The target was an HTH MerR-type domain-containing protein from Lactobacillaceae, and the sequence used may represent just one domain of it.

Target sequence: MTTYKIGEVTKITHLSADTIRFYEKKDLCKIKRDSNGQRIFDENDLEWLYFIQQLKAVKMELNQIKEYGKLKRVGTKTLPQRIDFLYQHQAKLIAQQKNLAEIIKKMEEKIKKTKKKMT

Starting design, a 94-residue minibinder: SDENEPPRELTPRDEEVIALLLEELRAAVAEAKSNAQGHFYLRVYRKQAREFGLGLAMRGEIDELKRQVNRRWPEEAAENERRNRRLEREERAQ

Modelled complex:
Amino acid sequence: MTTYKIGEVTKITHLSADTIRFYEKKDLCKIKRDSNGQRIFDENDLEWLYFIQQLKAVKMELNQIKEYGKLKRVGTKTLPQRIDFLYQHQAKLIAQQKNLAEIIKKMEEKIKKTKKKMT
Amino acid sequence: SDENEPPRELTPRDEEVIALLLEELRAAVAEAKSNAQGHFYLRVYRKQAREFGLGLAMRGEIDELKRQVNRRWPEEAAENERRNRRLEREERAQ
């Protein structure tokens, strides 16, 4: 089984060592240590680090990523729960989109009123 | 590995999965900052393809992307080739 030290992981993933250590401290990943106490990563760890980045790209918060990760580690029996989790996050993003559109309209009205004071 | 997959007819669902995986892989490869990162992405998506039973169906496209990654960083690709030939020579000498 291929294993990696943290320096190799940073080169492969382009995540800083500080970012990787931060994810471990936040319990997003569990990284084994070798007999010398140095972190040792396997391919599944690298795949999980990549998946964390994808979830962050869709604006998932770290606590949400942590809960998703717990379900994922259980295995395929949690697939229905994980799918529902993703739908709930999508619904949250859709609601935020609508709210932002309303805020933009309110800003346009404020700008219009403020500009009329100049004349 | 792909060699353990039986050949089969592709369904419309299979074609949809292939399109989604390739879209993601192409985007990841385009953003890759090194040869190692590009090859890491290729391993991730090759594994996902196999999990869907689509390793054979996607092999050609994934191999083409592998060639693109190597062309983008030709010195790293050449170094890996030399290392592999050295390891093969060492294996034969045992």
């Amino acid at each position: 089984m291929t294993t990696y030290k943290i320096g190799e992981v940073t080169k492969i993933t382009h995540l800083s060592a500080d970012t990787i250590r931060f994810y471990e401290k936040k319990d997003l990943c569990k990284i084994k240590r070798d007999s010398n106490g140095q972190r040792i990563f396997d391919e599944n760890d690298l795949e999980w680090l990549y998946f964390i980045q994808q979830l962050k790209a869709v604006k998932m918060e770290l606590n949400q990523i942590k809960e998703y990760g717990k379900l994922k580690r259980v295995g395929t029996k949690t697939l229905p729960q994980r799918i529902d989790f993703l739908y709930q996050h999508q619904a949250k993003l859709i609601a935020q989109q609508k709210n932002l559109a309303e805020i933009i309209k309110k800003m346009e009205e404020k700008i219009k009123k403020t500009k009329k004071k100049m004349t | 590995s792909d060699e353990n997959e039986p050949p089969r007819e592709l369904t419309p669902r299979d074609e949809e999965v292939i399109a989604l995986l390739l879209e993601e892989l192409r985007a990841a490869v385009a953003e890759a900052k090194s040869n190692a990162q590009g090859h890491f992405y290729l391993r991730v998506y090759r594994k996902q393809a196999r999990e869907f039973g689509l390793g054979l169906a996607m092999r050609g496209e994934i191999d083409e992307l592998k060639r693109q990654v190597n062309r983008r960083w030709p010195e790293e690709a050449a170094e890996n080739e030399r290392r592999n030939r050295r390891l093969e020579r060492e294996e034969r000498a045992q």

The site brought together the target's helical Ile12 and Thr13, the adjoining loop residue His14, and a helical stretch from Glu43 to Tyr50. It offered nonpolar surface at Ile12, Leu46 and Tyr50, beside the negative charges of Glu43 and Glu47. The starting design met it with its second helix and the loop leading into that helix. All structures described here, and every gain, loss or lack of change, were estimated by computation rather than measured.

The Q37N mutant was a better predicted binder than the starting design. In the binder's second helix, Gln37 had rested against the target's Ile12 and His14 and hydrogen-bonded to the backbone of Thr13. Asn37, one methylene shorter, bonded to the backbone of Ile12 instead. The binder's Phe40 gained contact with Thr13, while its Ala36 lost touch with Ile12. The shorter amide may have fitted this stretch of backbone more comfortably. This mutant became the working design.

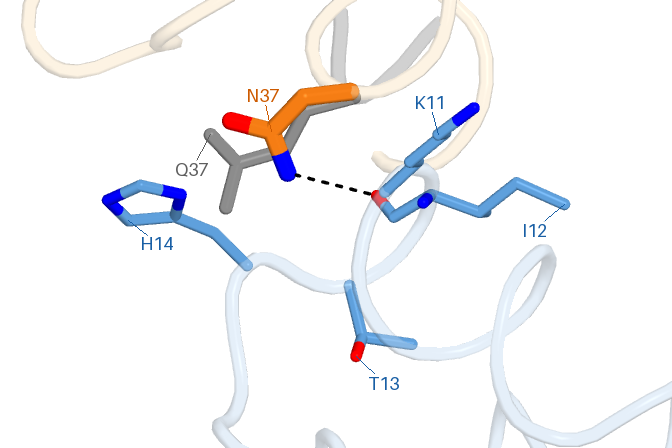
Q37N beside the target's Lys11, Ile12, Thr13 and His14, with the old side chain in gray, the new one in orange and target residues in blue. The close-ups each come from a single predicted structure, whose polar contacts are dashed; the text follows the consensus of the predictions, so the two can differ.

E15R was predicted to be harmless. Neither glutamate nor arginine at this position in the binder's first helix made lasting contact with the target, which probably explained why reversing the charge mattered so little. The working design kept Glu15.

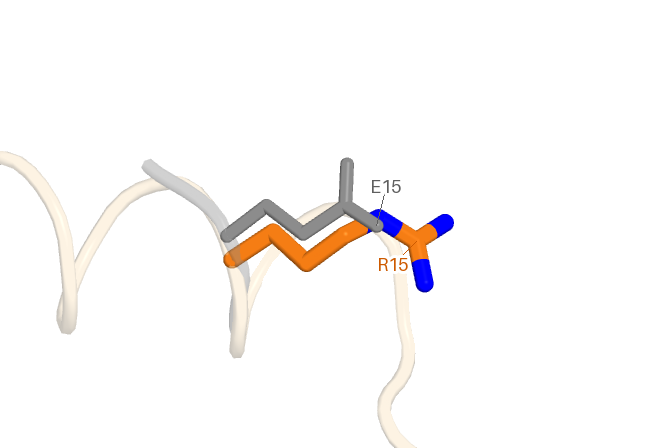
The E15R mutation, with no target residue near enough to be drawn.

The predicted effect of R43M was negative. The binder's Arg43, in the second helix, had formed a salt bridge with the target's Glu43. Methionine lay against Glu43 and Leu46, and new contacts appeared with the target's His14, Glu47 and Phe51. The added packing apparently could not replace a charge pair, and arginine was retained.

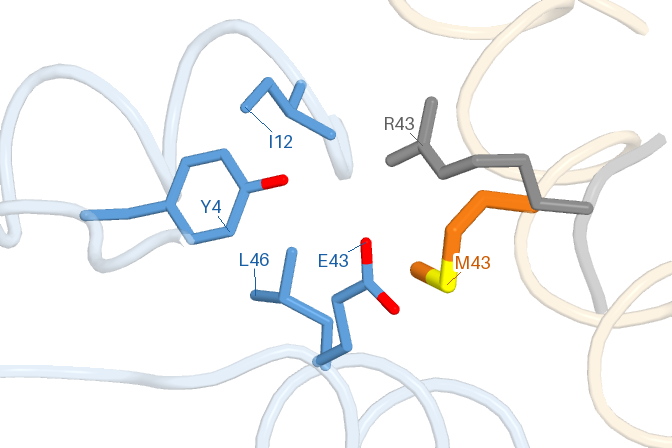
R43M among the target's Tyr4, Ile12, Glu43 and Leu46.

Combining R43M with Y45L also gave a poorer predicted binder than the working design. The salt bridge was again missing, and Met43 only grazed the target's Leu46. Leu45, in the same helix, stayed against the target's Tyr50 but could not hydrogen-bond to it as Tyr45 had. The binder's Lys47 also lost its bond to Asn44, although Glu24 and Ser34 gained bonds to the target's Tyr50 and His14. Since R43M was unfavorable alone, the leucine's share was unclear. Neither mutation was kept.

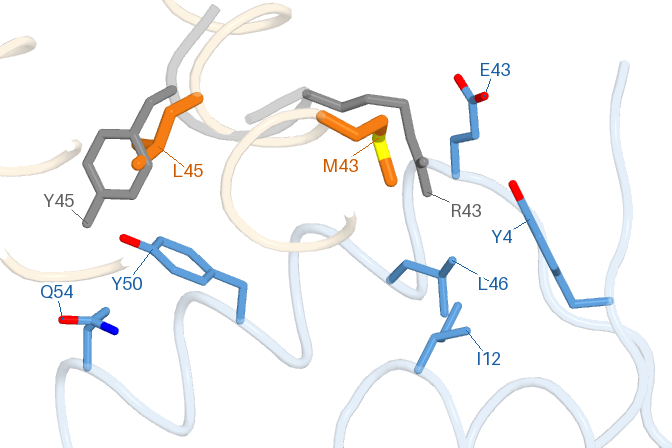
Y45L and R43M, with target residues including Glu43, Leu46 and Tyr50.

N37D was predicted to be very harmful. Asn37 had bonded to the backbone of the target's Ile12, whereas the aspartate mutant could not be docked with confidence. Aspartate is nearly the same size, but it is charged and lacks the amide's hydrogen-bond donor. If that donor served a backbone carbonyl, a carboxylate would have been a poor substitute. Asn37 stayed.

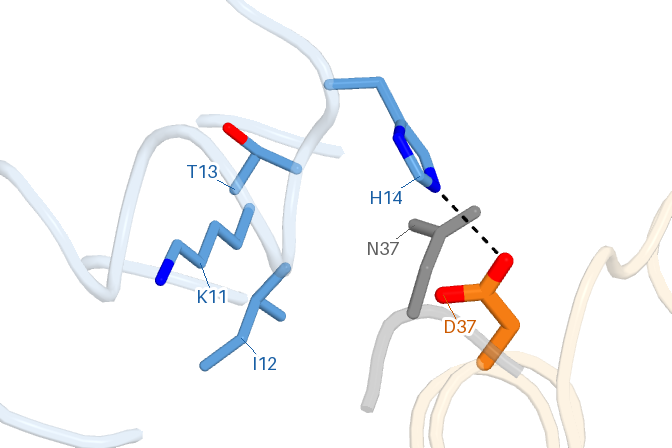
N37D next to the target's Lys11, Ile12, Thr13 and His14.

For V29L, the predicted effect was neutral. Both valine and the larger leucine, in the binder's first helix, lacked any persistent contact with the target, so the extra methylene presumably had little bearing on recognition. The mutation was not adopted.

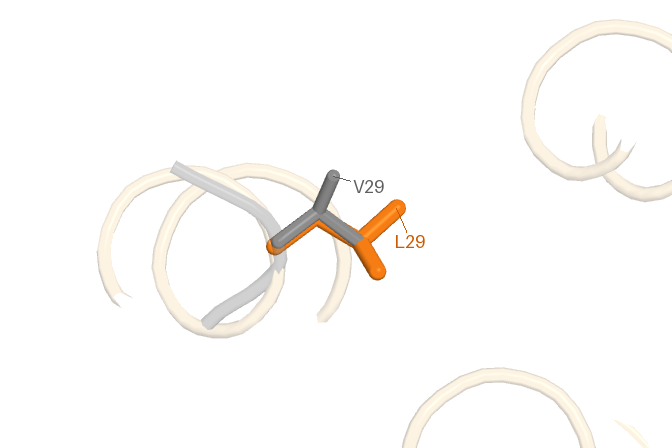
The V29L mutation, too far from the target for any of its residues to appear.

The Y45F mutant was a poorer predicted binder. Phenylalanine preserved the packing against the target's Tyr50 but lost the hydrogen bond, and added contacts from the binder's Asn37 and Val44 did not compensate. Because only a hydroxyl had been removed, the result suggested that the bond between the tyrosines was useful in itself. Tyr45 was retained.

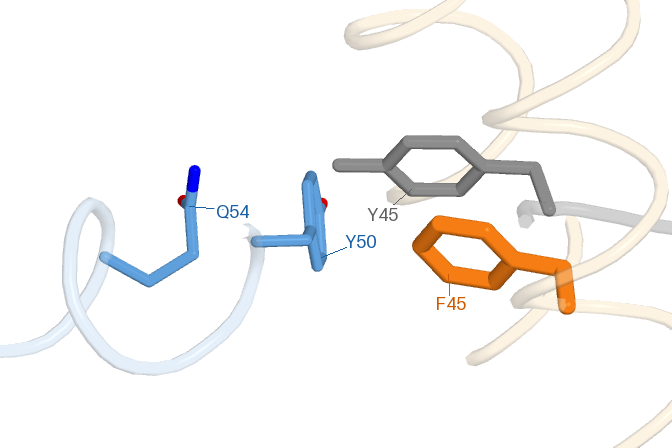
Y45F beside the target's Tyr50 and Gln54.

F40D had a strongly negative predicted effect. From the binder's second helix, Phe40 had reached across the target's Ile12, Thr13, Leu46, Glu47 and Tyr50, linking both parts of the site. With aspartate, no reliable complex emerged. A small carboxylate would likely have left the nonpolar surface uncovered while bringing negative charge close to Glu47. The working design was unchanged.

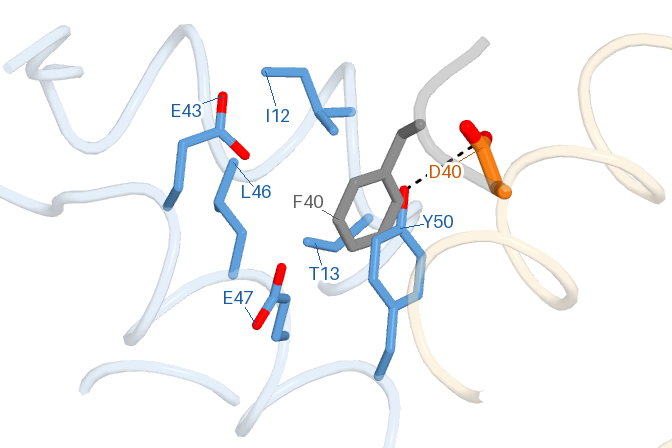
F40D amid the target's Ile12, Thr13, Glu43, Leu46, Glu47 and Tyr50.

With N37K, the design became a much poorer predicted binder. Its placement on the target was uncertain, so no replacement for the asparagine's bond to Ile12 could be identified. Lysine can donate hydrogen bonds, but its length and charge may have been unsuited to so close an approach to the backbone. It was not kept.

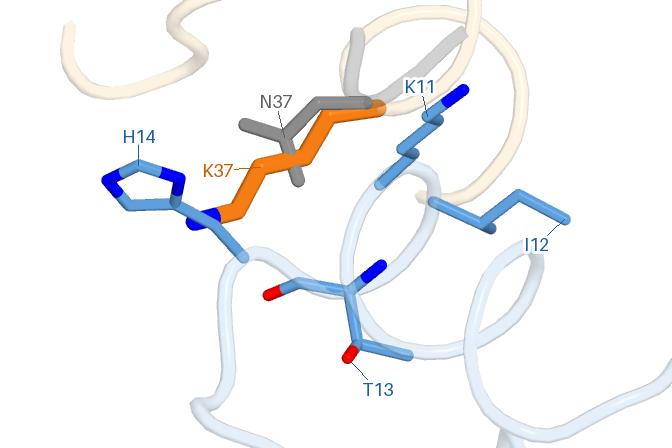
N37K laid onto the earlier design's pose, near the target's Lys11, Ile12, Thr13 and His14.

Together, H39Q and A78P were predicted to be helpful. Neither position, in the binder's second and fourth helices respectively, held a steady contact with the target before or after. Elsewhere, the binder's Gln48 gained contact with Phe51, Arg83 settled against Tyr4, and Arg86 hydrogen-bonded to Thr2, while Lys47 lost its bond to Asn44. Proline restricts the backbone and might have shifted the fourth helix toward the target's N-terminus, but any such effect was indirect, and neither mutation could be credited alone. Both entered the working design.

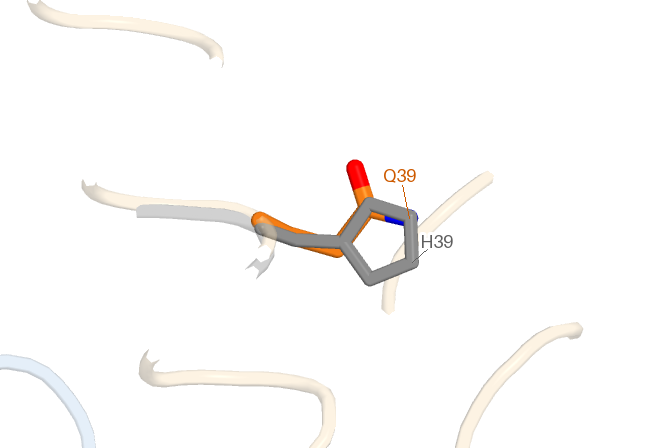
The H39Q mutation, with no target residue close enough to be shown.

The predicted effect of R43H with L87T was strongly negative. His43, shorter than arginine and mostly uncharged, gave up the salt bridge to the target's Glu43 and hydrogen-bonded to Glu47. In the fourth helix, Leu87 had lain against the target's Thr2 and Glu43, but threonine maintained neither contact. The binder's Arg83, Arg86 and Glu90 also lost contacts with Tyr4, Thr2 and Met1, respectively. Either mutation could have loosened this region, and both were discarded.

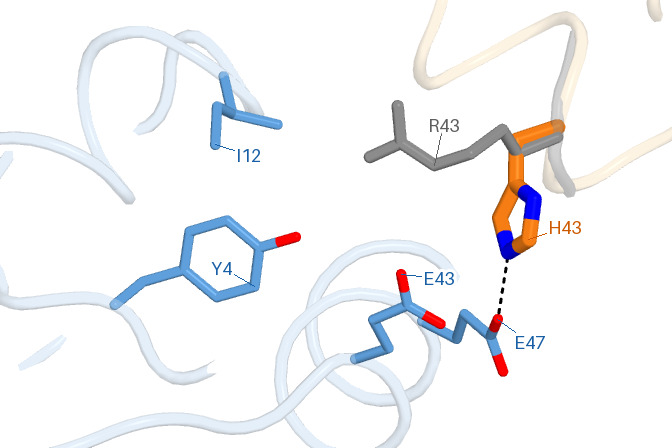
R43H with the target's Tyr4, Ile12, Glu43 and Glu47.

K33L was predicted to be highly harmful. Lys33, in the loop before the binder's second helix, had leaned on the target's His14, and the leucine mutant had no dependable binding position. That modest contact did not readily explain so large an effect, though a long, flexible chain with a polar tip may have suited the loop better than a branched hydrocarbon. Lysine remained.

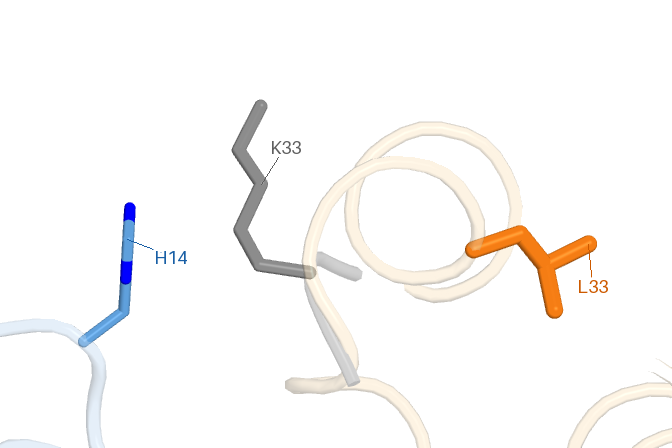
K33L laid onto the earlier design's pose, beside the target's His14.

Y41L made neither a better nor a poorer predicted binder. In the second helix, leucine took over the tyrosine's packing against the target's Tyr50, and the binder's Lys47 regained its bond to Asn44. Unlike Tyr45, Tyr41 had made no hydrogen bond to the target, so nonpolar bulk seemed sufficient here. The working design nevertheless kept Tyr41.

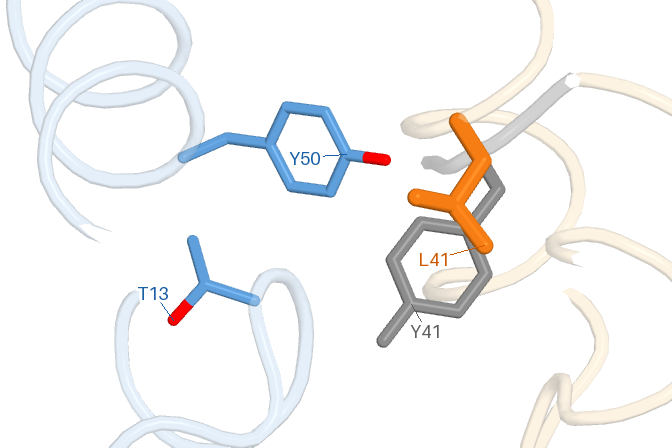
Y41L near the target's Thr13 and Tyr50.

The mutant carrying N37Y and E90A was a far poorer predicted binder, and no trustworthy complex was obtained. Tyrosine put a bulky ring where Asn37 had bonded to the target's backbone. Alanine removed the fourth-helix side chain of Glu90, a residue that had rested on the target's Met1 and Thr2 and hydrogen-bonded to both the backbone and side chain of Thr2. Either loss was a plausible cause, and neither mutation was carried forward.

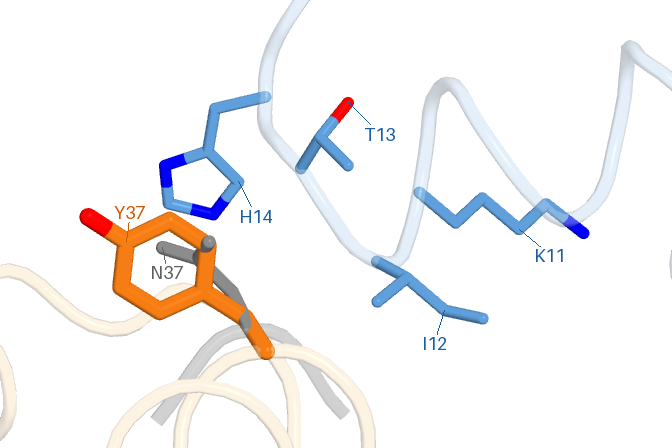
N37Y beside the target's Lys11, Ile12, Thr13 and His14.

A28Y paired with E90S was predicted to be severely harmful. In the first helix, Ala28 had just brushed the target's Tyr50, whereas tyrosine packed against it and hydrogen-bonded to Gln54. Ser90, however, kept none of the glutamate's contacts with Met1 and Thr2, probably because it was too short. That loss may have outweighed the new contacts, although the tyrosine could itself have been unfavorable. The pair was dropped.

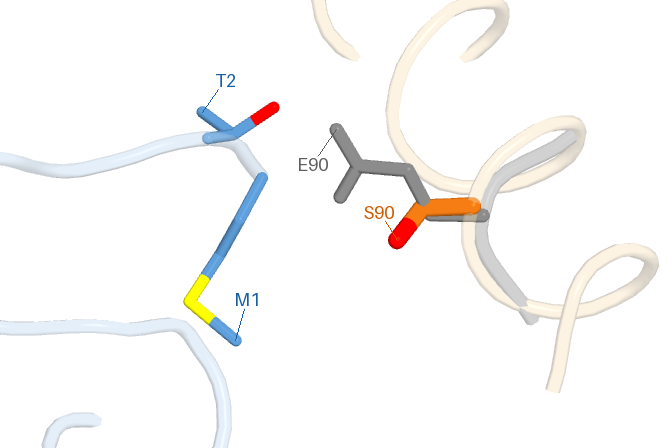
E90S near the target's Met1 and Thr2.

A36T and R86N together had essentially no predicted effect. Thr36, in the second helix, touched the target's Ile12 as alanine had in the working design, while Asn86 lost the arginine's hydrogen bond to Thr2. The binder's Phe40 and Arg83 lost contact with Glu47 and Tyr4, and Lys47 recovered its bond to Asn44. The Arg86 bond thus appeared dispensable, unless gains had offset its loss. Neither mutation was adopted.

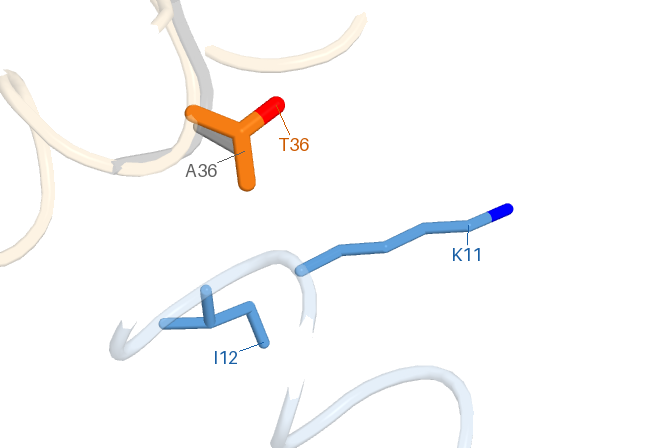
A36T beside the target's Lys11 and Ile12.

The best design overall carried Q37N, H39Q and A78P. It was a far better predicted binder than the starting design, with a confidently modelled interface.

Final sequence: SDENEPPRELTPRDEEVIALLLEELRAAVAEAKSNANGQFYLRVYRKQAREFGLGLAMRGEIDELKRQVNRRWPEEAPENERRNRRLEREERAQ

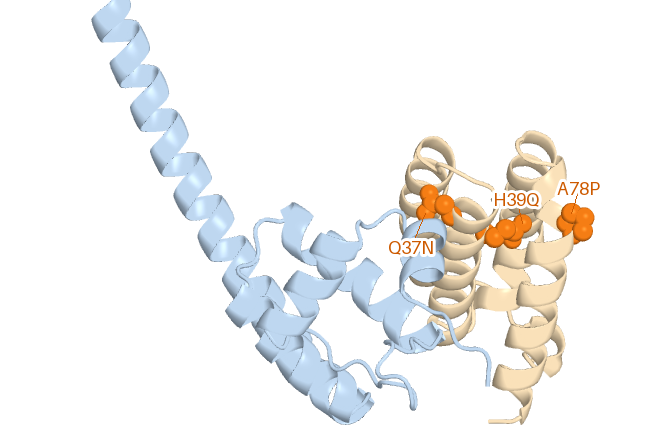
The whole final complex, with the target in pale blue, the binder in pale orange and the side chains that differ from the start as orange spheres.

The predictions favored a binder whose second helix carried a large nonpolar side chain, Phe40, across the target's Ile12, Leu46 and Tyr50, with well-matched polar groups around it. These were a short, neutral amide at position 37 for the Ile12 backbone, arginine at 43 for the target's Glu43, and the hydroxyl of Tyr45 for Tyr50. Lysine was preferred to leucine at loop position 33, while position 41 accepted either tyrosine or leucine. The binder's Lys47 paired with Glu47, though it was never varied. In the fourth helix, the predictions tentatively favored Leu87 and the long, hydrogen-bonding Glu90 against the target's N-terminus, each having been changed only alongside another residue. They argued against charge at position 37, a carboxylate at 40, and giving up the salt bridge at 43 or the hydrogen bond at 45 in exchange for packing.